Student: Which surface of the target does the binder cover?

Tutor: A largely hydrophobic patch on a cyclase from Actinomycetes, formed by a helical stretch and neighboring loops and strands. The binder is a three-helix minibinder of 68 residues. Its structures and binding outcomes are all computed, with nothing measured.

Student: The target's sequence is MATFTLDRVIPAAPAAVFAASLDPALHVETMARYGETMVQGPADGVFTEGSTVTWRARHFGIPFRLTTVVFDINPPHRFCDRQIKGPFGAFHHEHVFIEHPEGTLMRDIITFRSPFGPLGALVDRLFMRAYMRRLIEERNDVLTVSVSARRA

The starting binder is DQRRLQSAGAARAASRQIFERTPSGRVVRRLLDRAAARLEAGDDEFSDAELDELRRHLKRFIREYLAQ

Here is the predicted structure of the unmutated complex.
């Protein structure tokens, strides 16, 4: 299993950052560079404990699908999602929102394994961790802009 | 203990099989075997050129793998 953590201070209250992080329309916007769309998910766009969602995106020039379940929802502090079907051997994302003097410390904890067996651990260490880290950094750049623009 | 060694050997062989299906996968496997040997010897400083070579072949391999 490979893991990394990203921290970012967002100039908005934890409840606002939490709500933005669970918003499917905003998630599509944050990953627009990869053509991401929601092909299956809650009809009303509201995630609850055990909600599933299927994303379609393009990486390495190839479209794929990722189905995740959202769980351990504790507003405005925390929620998790994990892969139940998709290209990983395993995937888990913990979202943490901590009060900060300048707004919210948003912490993303990613744990994953490629589907390539024991040799995949080297793929994860040498390539995939950096790739995944960059994807989440880009997502967080867009999220920060979107949440900050709503401040007024 | 011998069962654990045989089980680990089978898992590594199955993992190798994943990479052996295509020419790009076979290149990646050789690069990963080389990297593993260096890490076991305590040499974990990979040059940018070495990482770029792995990245190029790995990107092609992942593309082929996802297309199946």
């Amino acid at each position: 299993m490979a893991t990394f953590t990203l921290d970012r201070v967002i100039p908005a209250a934890p409840a606002a950052v939490f709500a933005a992080s669970l918003d499917p329309a905003l998630h599509v916007e944050t990953m627009a560079r990869y053509g991401e769309t929601m092909v299956q998910g809650p009809a009303d766009g509201v995630f609850t404990e055990g909600s599933t969602v299927t994303w379609r995106a393009r990486h390495f020039g190839i479209p794929f699908r990722l189905t995740t379940v959202v769980f351990d929802i504790n507003p405005p502090h925390r929620f998790c999602d994990r892969q139940i079907k998709g290209p990983f051997g395993a995937f888990h994302h913990e979202h943490v929102f901590i009060e900060h003097p300048e707004g919210t410390l948003m912490r993303d904890i990613i744990t994953f394994r490629s589907p390539f067996g024991p040799l995949g651990a080297l793929v994860d260490r040498l390539f995939m961790r950096a790739y995944m880290r960059r994807l989440i950094e880009e997502r967080n750049d867009v999220l920060t802009v979107s949440v900050s623009a709503r401040r007024a | 203990d011998q069962r654990r060694l045989q089980s680990a050997g089978a898992a590594r062989a199955a993992s190798r099989q994943i990479f052996e299906r295509t020419p790009s996968g076979r290149v990646v496997r050789r690069l990963l075997d080389r990297a593993a040997a260096r890490l076991e010897a305590g040499d974990d400083e990979f040059s940018d050129a070495e990482l770029d070579e792995l990245r190029r072949h790995l990107k092609r391999f992942i593309r082929e793998y996802l297309a199946q």

How do they fit together?

Tutor: The binder's first helix lies along target residues Phe116 to Leu119, its second meets Leu122, Val123 and Arg125, and its third reaches Phe60, Ile62, Phe116, Leu126 and Phe127. The starting design is our initial running best.

Student: What does A41R do in the second helix?

Tutor: Predicted affinity is about the same. Neither alanine nor arginine keeps up a contact with the target here, so the added charge seems to have nothing to act on. The substitution is not kept.

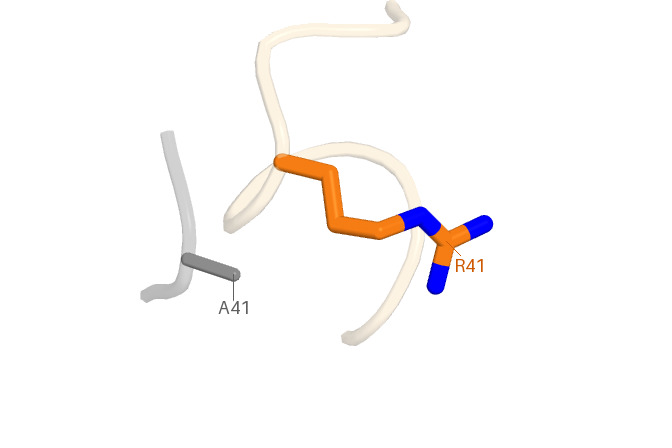
A41R has no target residue near enough to draw; in these close-ups, old side chains are gray, new ones orange and target residues blue. In every panel, a dashed line is a polar contact in that particular model; a bond that most other predictions lack is treated as absent in the text.

Student: And R63A, in the third helix?

Tutor: That ranks worse. The binder's Arg63 hydrogen-bonds to the backbone of target Phe60 and rests against target Ile62. With alanine, the model cannot place the binder reliably. A methyl group probably offers too little reach and no side-chain donor for that bond. Arg63 stays.

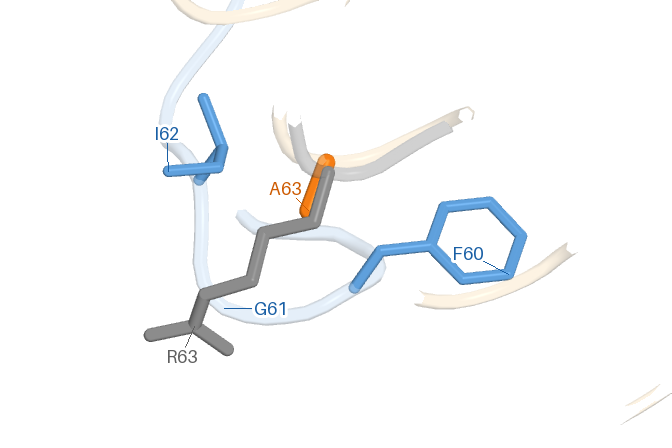
R63A beside target Phe60, Gly61 and Ile62.

Student: What about L58W, on the same helix?

Tutor: Predicted affinity increases. Leucine touches target Val123 and Phe127, whereas tryptophan lies against Val123 and Phe116. Nearby contacts rearrange: binder Leu32 gains target Leu119 and binder Leu54 gains Phe127, while binder Phe19 leaves Val123 and binder Ile62 trades Phe60 and Phe127 for the target's Ile62. The broad indole ring plausibly fills this hydrophobic space more fully. This variant becomes the running best.

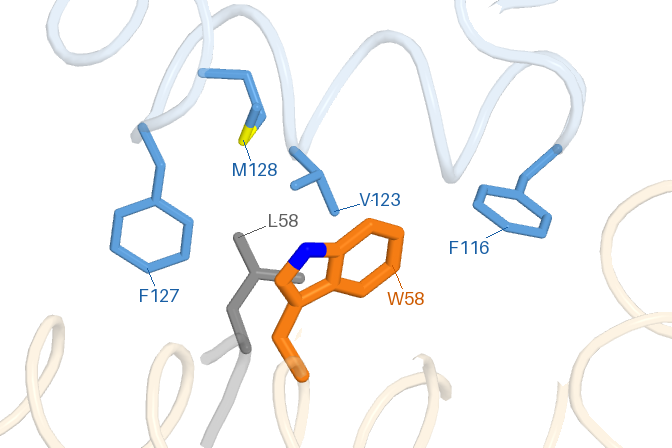
L58W among target Phe116, Val123, Phe127 and Met128.

Student: How does L66R fare, near the binder's C-terminus?

Tutor: It ranks far worse. Leu66 now sits against target Phe64, and the arginine variant has no dependable docked arrangement. A charged group may be costly to bury against that nonpolar surface. The running best stands.

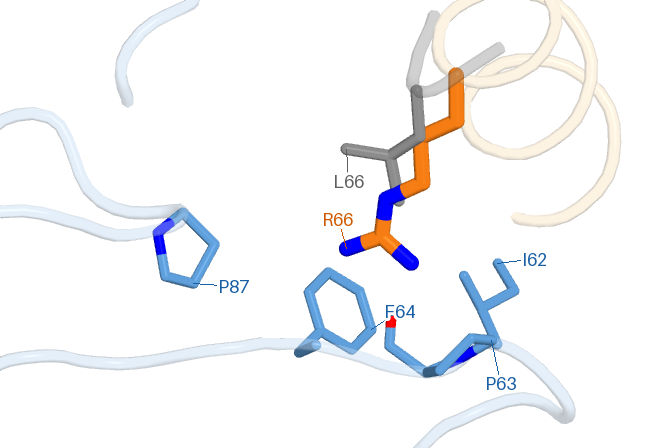
L66R, overlaid on the earlier design's pose, near target Ile62, Pro63, Phe64 and Pro87.

Student: Suppose A11V and D33E come together?

Tutor: The variant is much less likely to bind, by the model. Ala11 in the first helix only grazes target Pro118, and Asp33 in the second grazes target Leu119. After the change, the binder's placement is uncertain. Both side chains grow, so crowding is possible, but such faint contacts explain little and neither substitution can be singled out. Both are dropped.

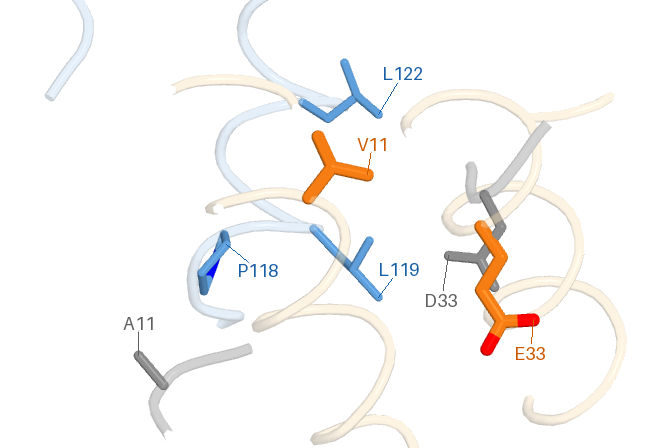
A11V and D33E, overlaid on the earlier design's pose, near target Pro118, Leu119 and Leu122.

Student: And F19L with W58L?

Tutor: Predicted affinity is far lower. Binder Phe19 covers target Phe116 and Leu119, while Trp58 covers Phe116 and Val123. With leucine at both positions, no trustworthy complex emerges. Removing both rings may leave Phe116 poorly enclosed, though this variant cannot divide the blame. The aromatics stay.

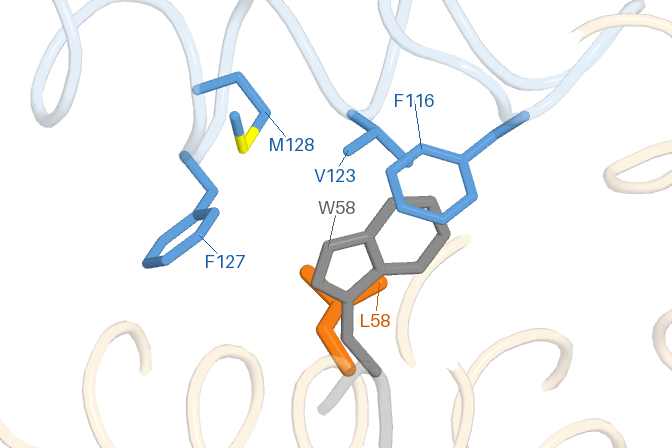
W58L, from the paired substitution, with target Phe116, Val123, Phe127 and Met128.

Student: What happens with H57Y and K59R in the third helix?

Tutor: Together they outperform the running best in silico. Position 57 has no lasting contact with the target as either histidine or tyrosine. Arg59 leans on target Phe60, as lysine does, and binder Ser15 picks up side-on contact with target Leu119. Arginine's flat guanidinium group may suit an aromatic face, but the contacts change little and neither substitution is isolated. Both carry forward into the new running best.

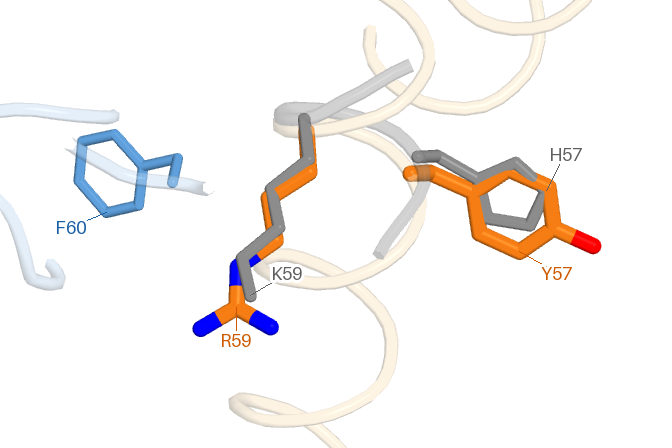
K59R and H57Y, with target Phe60.

Student: What does W58L do by itself in this design?

Tutor: Predicted affinity decreases sharply. Trp58 here spans target Phe116, Val123 and Phe127, and with leucine the model finds no convincing way to dock the binder. Since nothing else changes, this supports the idea that the large ring helps seat the third helix. Tryptophan is retained.

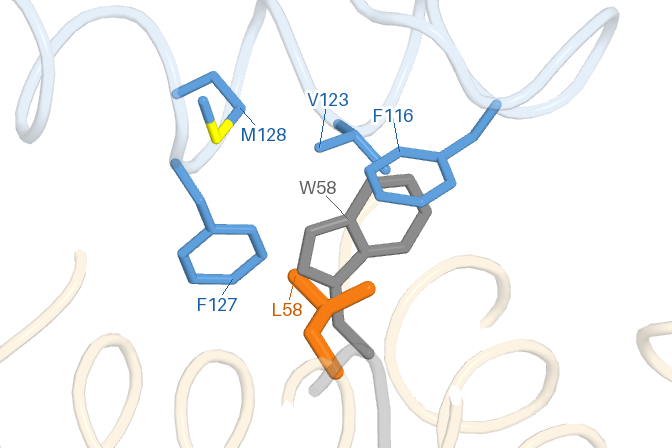
W58L next to target Phe116, Val123, Phe127 and Met128.

Student: How about A11W with L51F?

Tutor: That pair ranks far worse. Binder Ala11 now nestles against target Pro118, and binder Leu51 just brushes target Leu126. The variant's position on the target is unresolved. Both variants that enlarge residue 11 suffer, which suggests limited room there, but each carries another substitution that could be responsible. Neither change is kept.

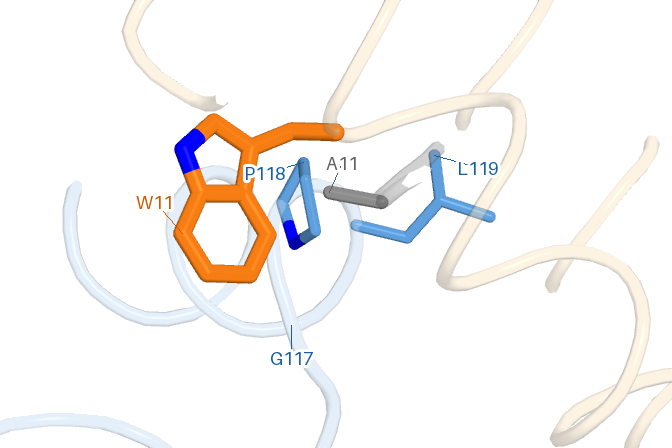
A11W, overlaid on the earlier design's pose, beside target Gly117, Pro118 and Leu119.

Student: And V27I, in the second helix?

Tutor: The ranking is essentially unchanged. Neither side chain settles against the target, and both are beta-branched and hydrophobic, so the extra carbon presumably matters little. Val27 remains.

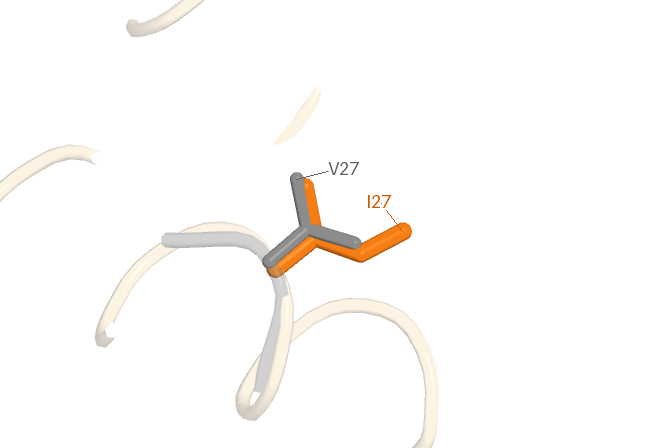
V27I, with no target residue close enough to be drawn.

Student: What comes of L66Y?

Tutor: Predicted affinity is much higher. In the running best, Leu66 only skims target Ile62 and Phe64, whereas tyrosine sits firmly against Phe64. Binder Trp58 and Ile62 also gain contact with target Phe60, although binder Ile62 loses the target's Ile62. An uncharged aromatic ring seems to complement this patch, offering more surface than leucine without arginine's charge. This is the new running best.

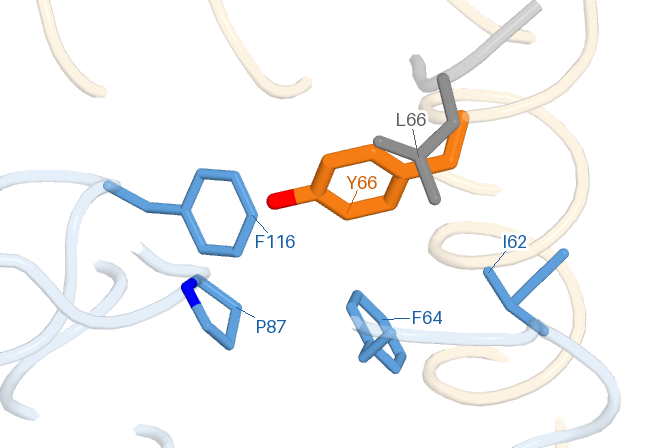
L66Y near target Ile62, Phe64, Pro87 and Phe116.

Student: What about I18L, in the first helix?

Tutor: It performs about equally in silico. Leucine touches target Phe116 just as isoleucine does, so the branching pattern appears unimportant. The running best keeps Ile18.

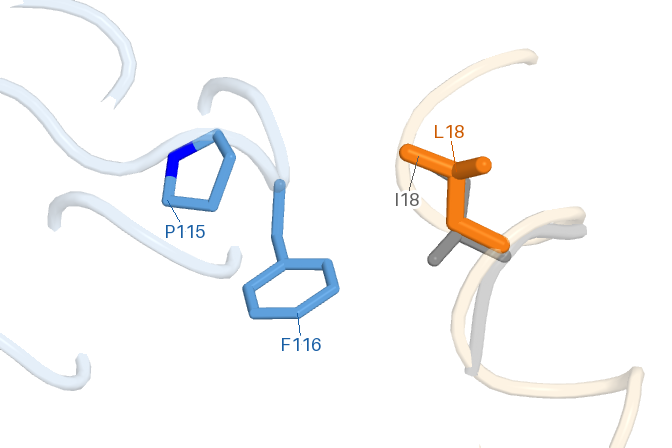
I18L beside target Pro115 and Phe116.

Student: And S15Q combined with R59W?

Tutor: The combination underperforms in silico. Binder Ser15 hydrogen-bonds to the backbone at target Phe116 and Leu119, and fits against Gly117 and Leu119. Glutamine keeps only its bond and contact with Phe116. Trp59 extends beyond target Phe60 to His59, Phe64, Pro87 and Met128, but the whole binder shifts. Some other contacts form, while binder Ala11 leaves Pro118 and binder Trp58 and Ile62 leave Phe60.

The tryptophan's wider reach may not repay the disturbed fit, though either substitution could cause the shift. Both are discarded.

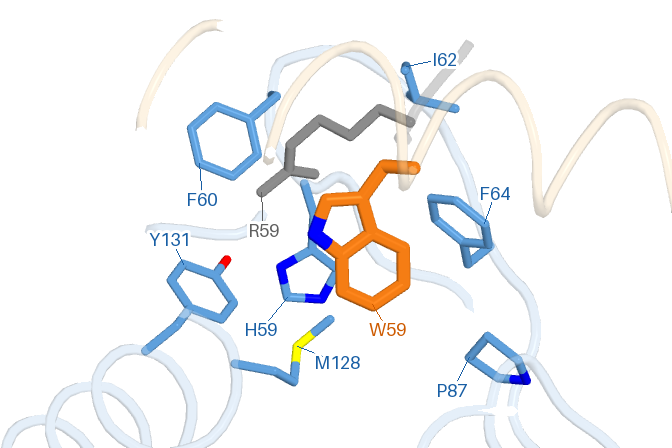
R59W, with the old binder overlaid on the new pose, among target His59, Phe60, Ile62, Phe64, Pro87, Met128 and Tyr131.

Student: How does W58L fare with Tyr66 present?

Tutor: Predicted affinity is lower, although this time the binder still docks. Trp58 bridges target Phe60, Phe116, Val123 and Phe127, while leucine reaches only Val123 and Phe127. Binder Ile62 also loses Phe116, and new contacts from binder Ser15, Phe19 and Tyr65 apparently do not compensate. Tyr66 may help hold the complex together, but tryptophan is still favored and stays.

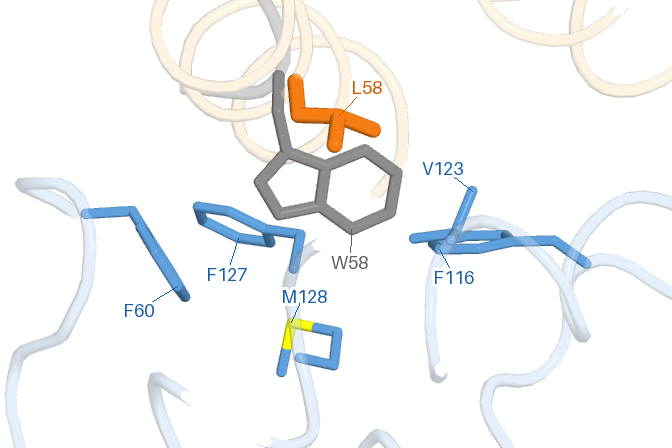
W58L surrounded by target Phe60, Phe116, Val123, Phe127 and Met128.

Student: What is the effect of L51G, early in the third helix?

Tutor: It makes the design far less likely to bind, by the model. Leu51's light touch on target Leu126 disappears, and binder Ser15 gains target Pro118. Those small changes do not explain so large a drop. Glycine may destabilize the helix or leave a gap in the binder's own packing. Leu51 is retained.

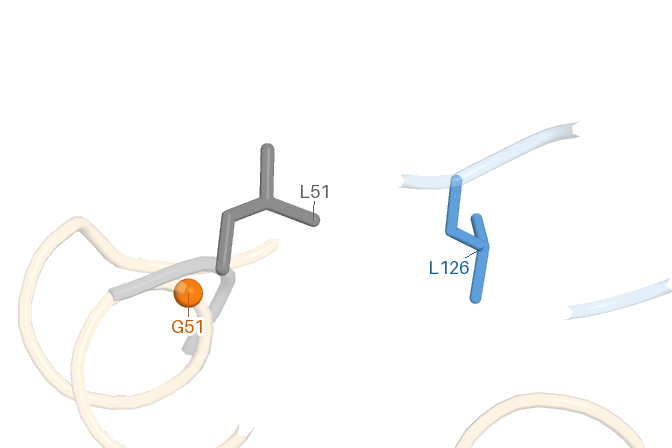
L51G near target Leu126.

Student: And R55M, one turn further along?

Tutor: Predicted affinity decreases. Methionine lies against target Phe127 as arginine does, but binder Trp58 loses target Phe60. Arginine may offer a cation–pi interaction with Phe127 or help position its neighbors, so a more hydrophobic residue need not suit an aromatic partner better. Arg55 stays.

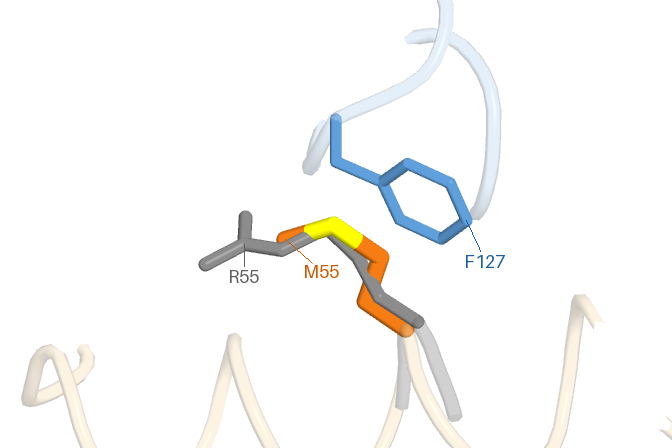
R55M beside target Phe127.

Student: What does I18M do?

Tutor: Predicted affinity hardly moves. Methionine preserves the contact with target Phe116. With isoleucine, leucine and methionine all comparable, a medium-sized nonpolar side chain seems sufficient. The running best is unchanged.

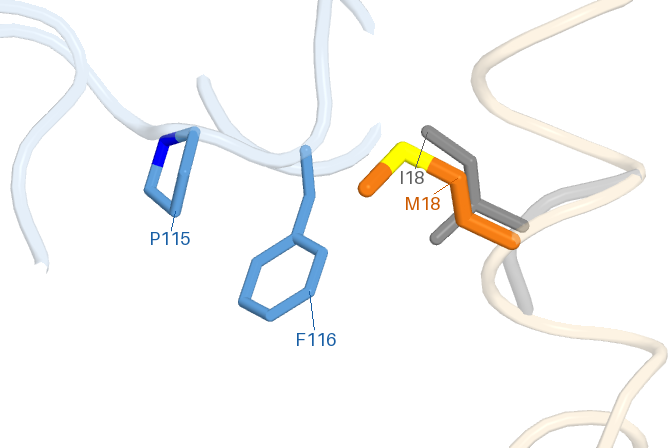
I18M next to target Pro115 and Phe116.

Student: How do L32V and Y66H fare together?

Tutor: They rank worse. In the second helix, Leu32 covers target Leu119, Leu122 and Val123, and the shorter valine misses Val123. His66 keeps tyrosine's contact with target Phe64 and adds target Ile62, but its ring is smaller and more polar. Either change could reduce hydrophobic burial, and their effects cannot be separated. Neither is adopted.

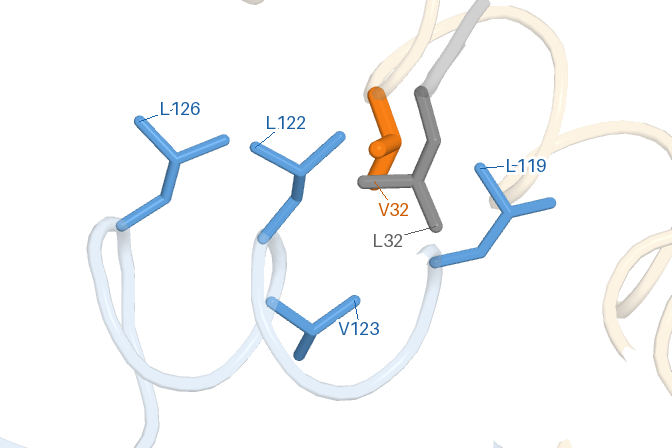
L32V with target Leu119, Leu122, Val123 and Leu126.

Student: And F61N, in the third helix?

Tutor: It underperforms badly in silico. Binder Phe61 presses against target Phe116, and with asparagine the model cannot settle on a bound arrangement. A small polar amide is probably a poor replacement for a ring in this hydrophobic cluster. Phe61 stays.

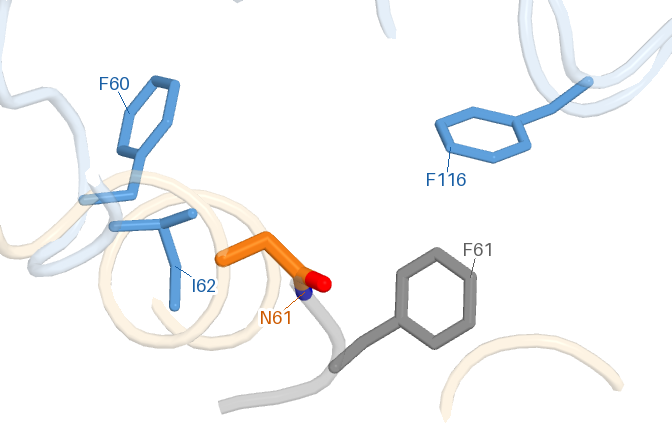
F61N, overlaid on the earlier design's pose, near target Phe60, Ile62 and Phe116.

Student: Which design comes out best overall?

Tutor: The one carrying H57Y, L58W, K59R and L66Y. It ranks far better than the start, and its interface is predicted with confidence.

Its sequence is DQRRLQSAGAARAASRQIFERTPSGRVVRRLLDRAAARLEAGDDEFSDAELDELRRYWRRFIREYYAQ

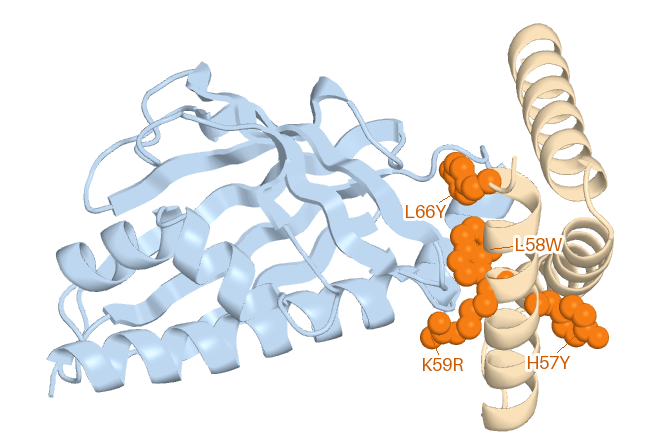
The whole final complex, with the target pale blue, the binder pale orange and side chains that differ from the start as orange spheres.

Student: So what does this target want from a binder?

Tutor: The predictions favor a hydrophobic cradle around target Phe116, built from binder Ile18, Phe19, Trp58, Phe61, Ile62 and Tyr65. The clearest preferences are a large aromatic at 58, which also reaches target Phe60, Val123 and Phe127, phenylalanine at 61, and tyrosine at 66 against target Phe64. Position 18 accepts several nonpolar side chains.

Around that cradle, they favor binder Arg63 for its bond to the target's Phe60 backbone, Arg55 against target Phe127, and leucine at 51. Binder Ala11 and Ser15 near the target's Phe116 to Leu119 stretch, Leu32 against the target helix, and Tyr57 with Arg59 also belong to the preferred design, though their evidence comes only from paired substitutions.

The modelled results argue against shrinking 58 or 63, a small polar residue at 61, arginine at 66, methionine at 55 and glycine at 51. More tentatively, they discourage added bulk at 11 or 15. The substitutions at 27 and 41, away from the target, bring no predicted gain.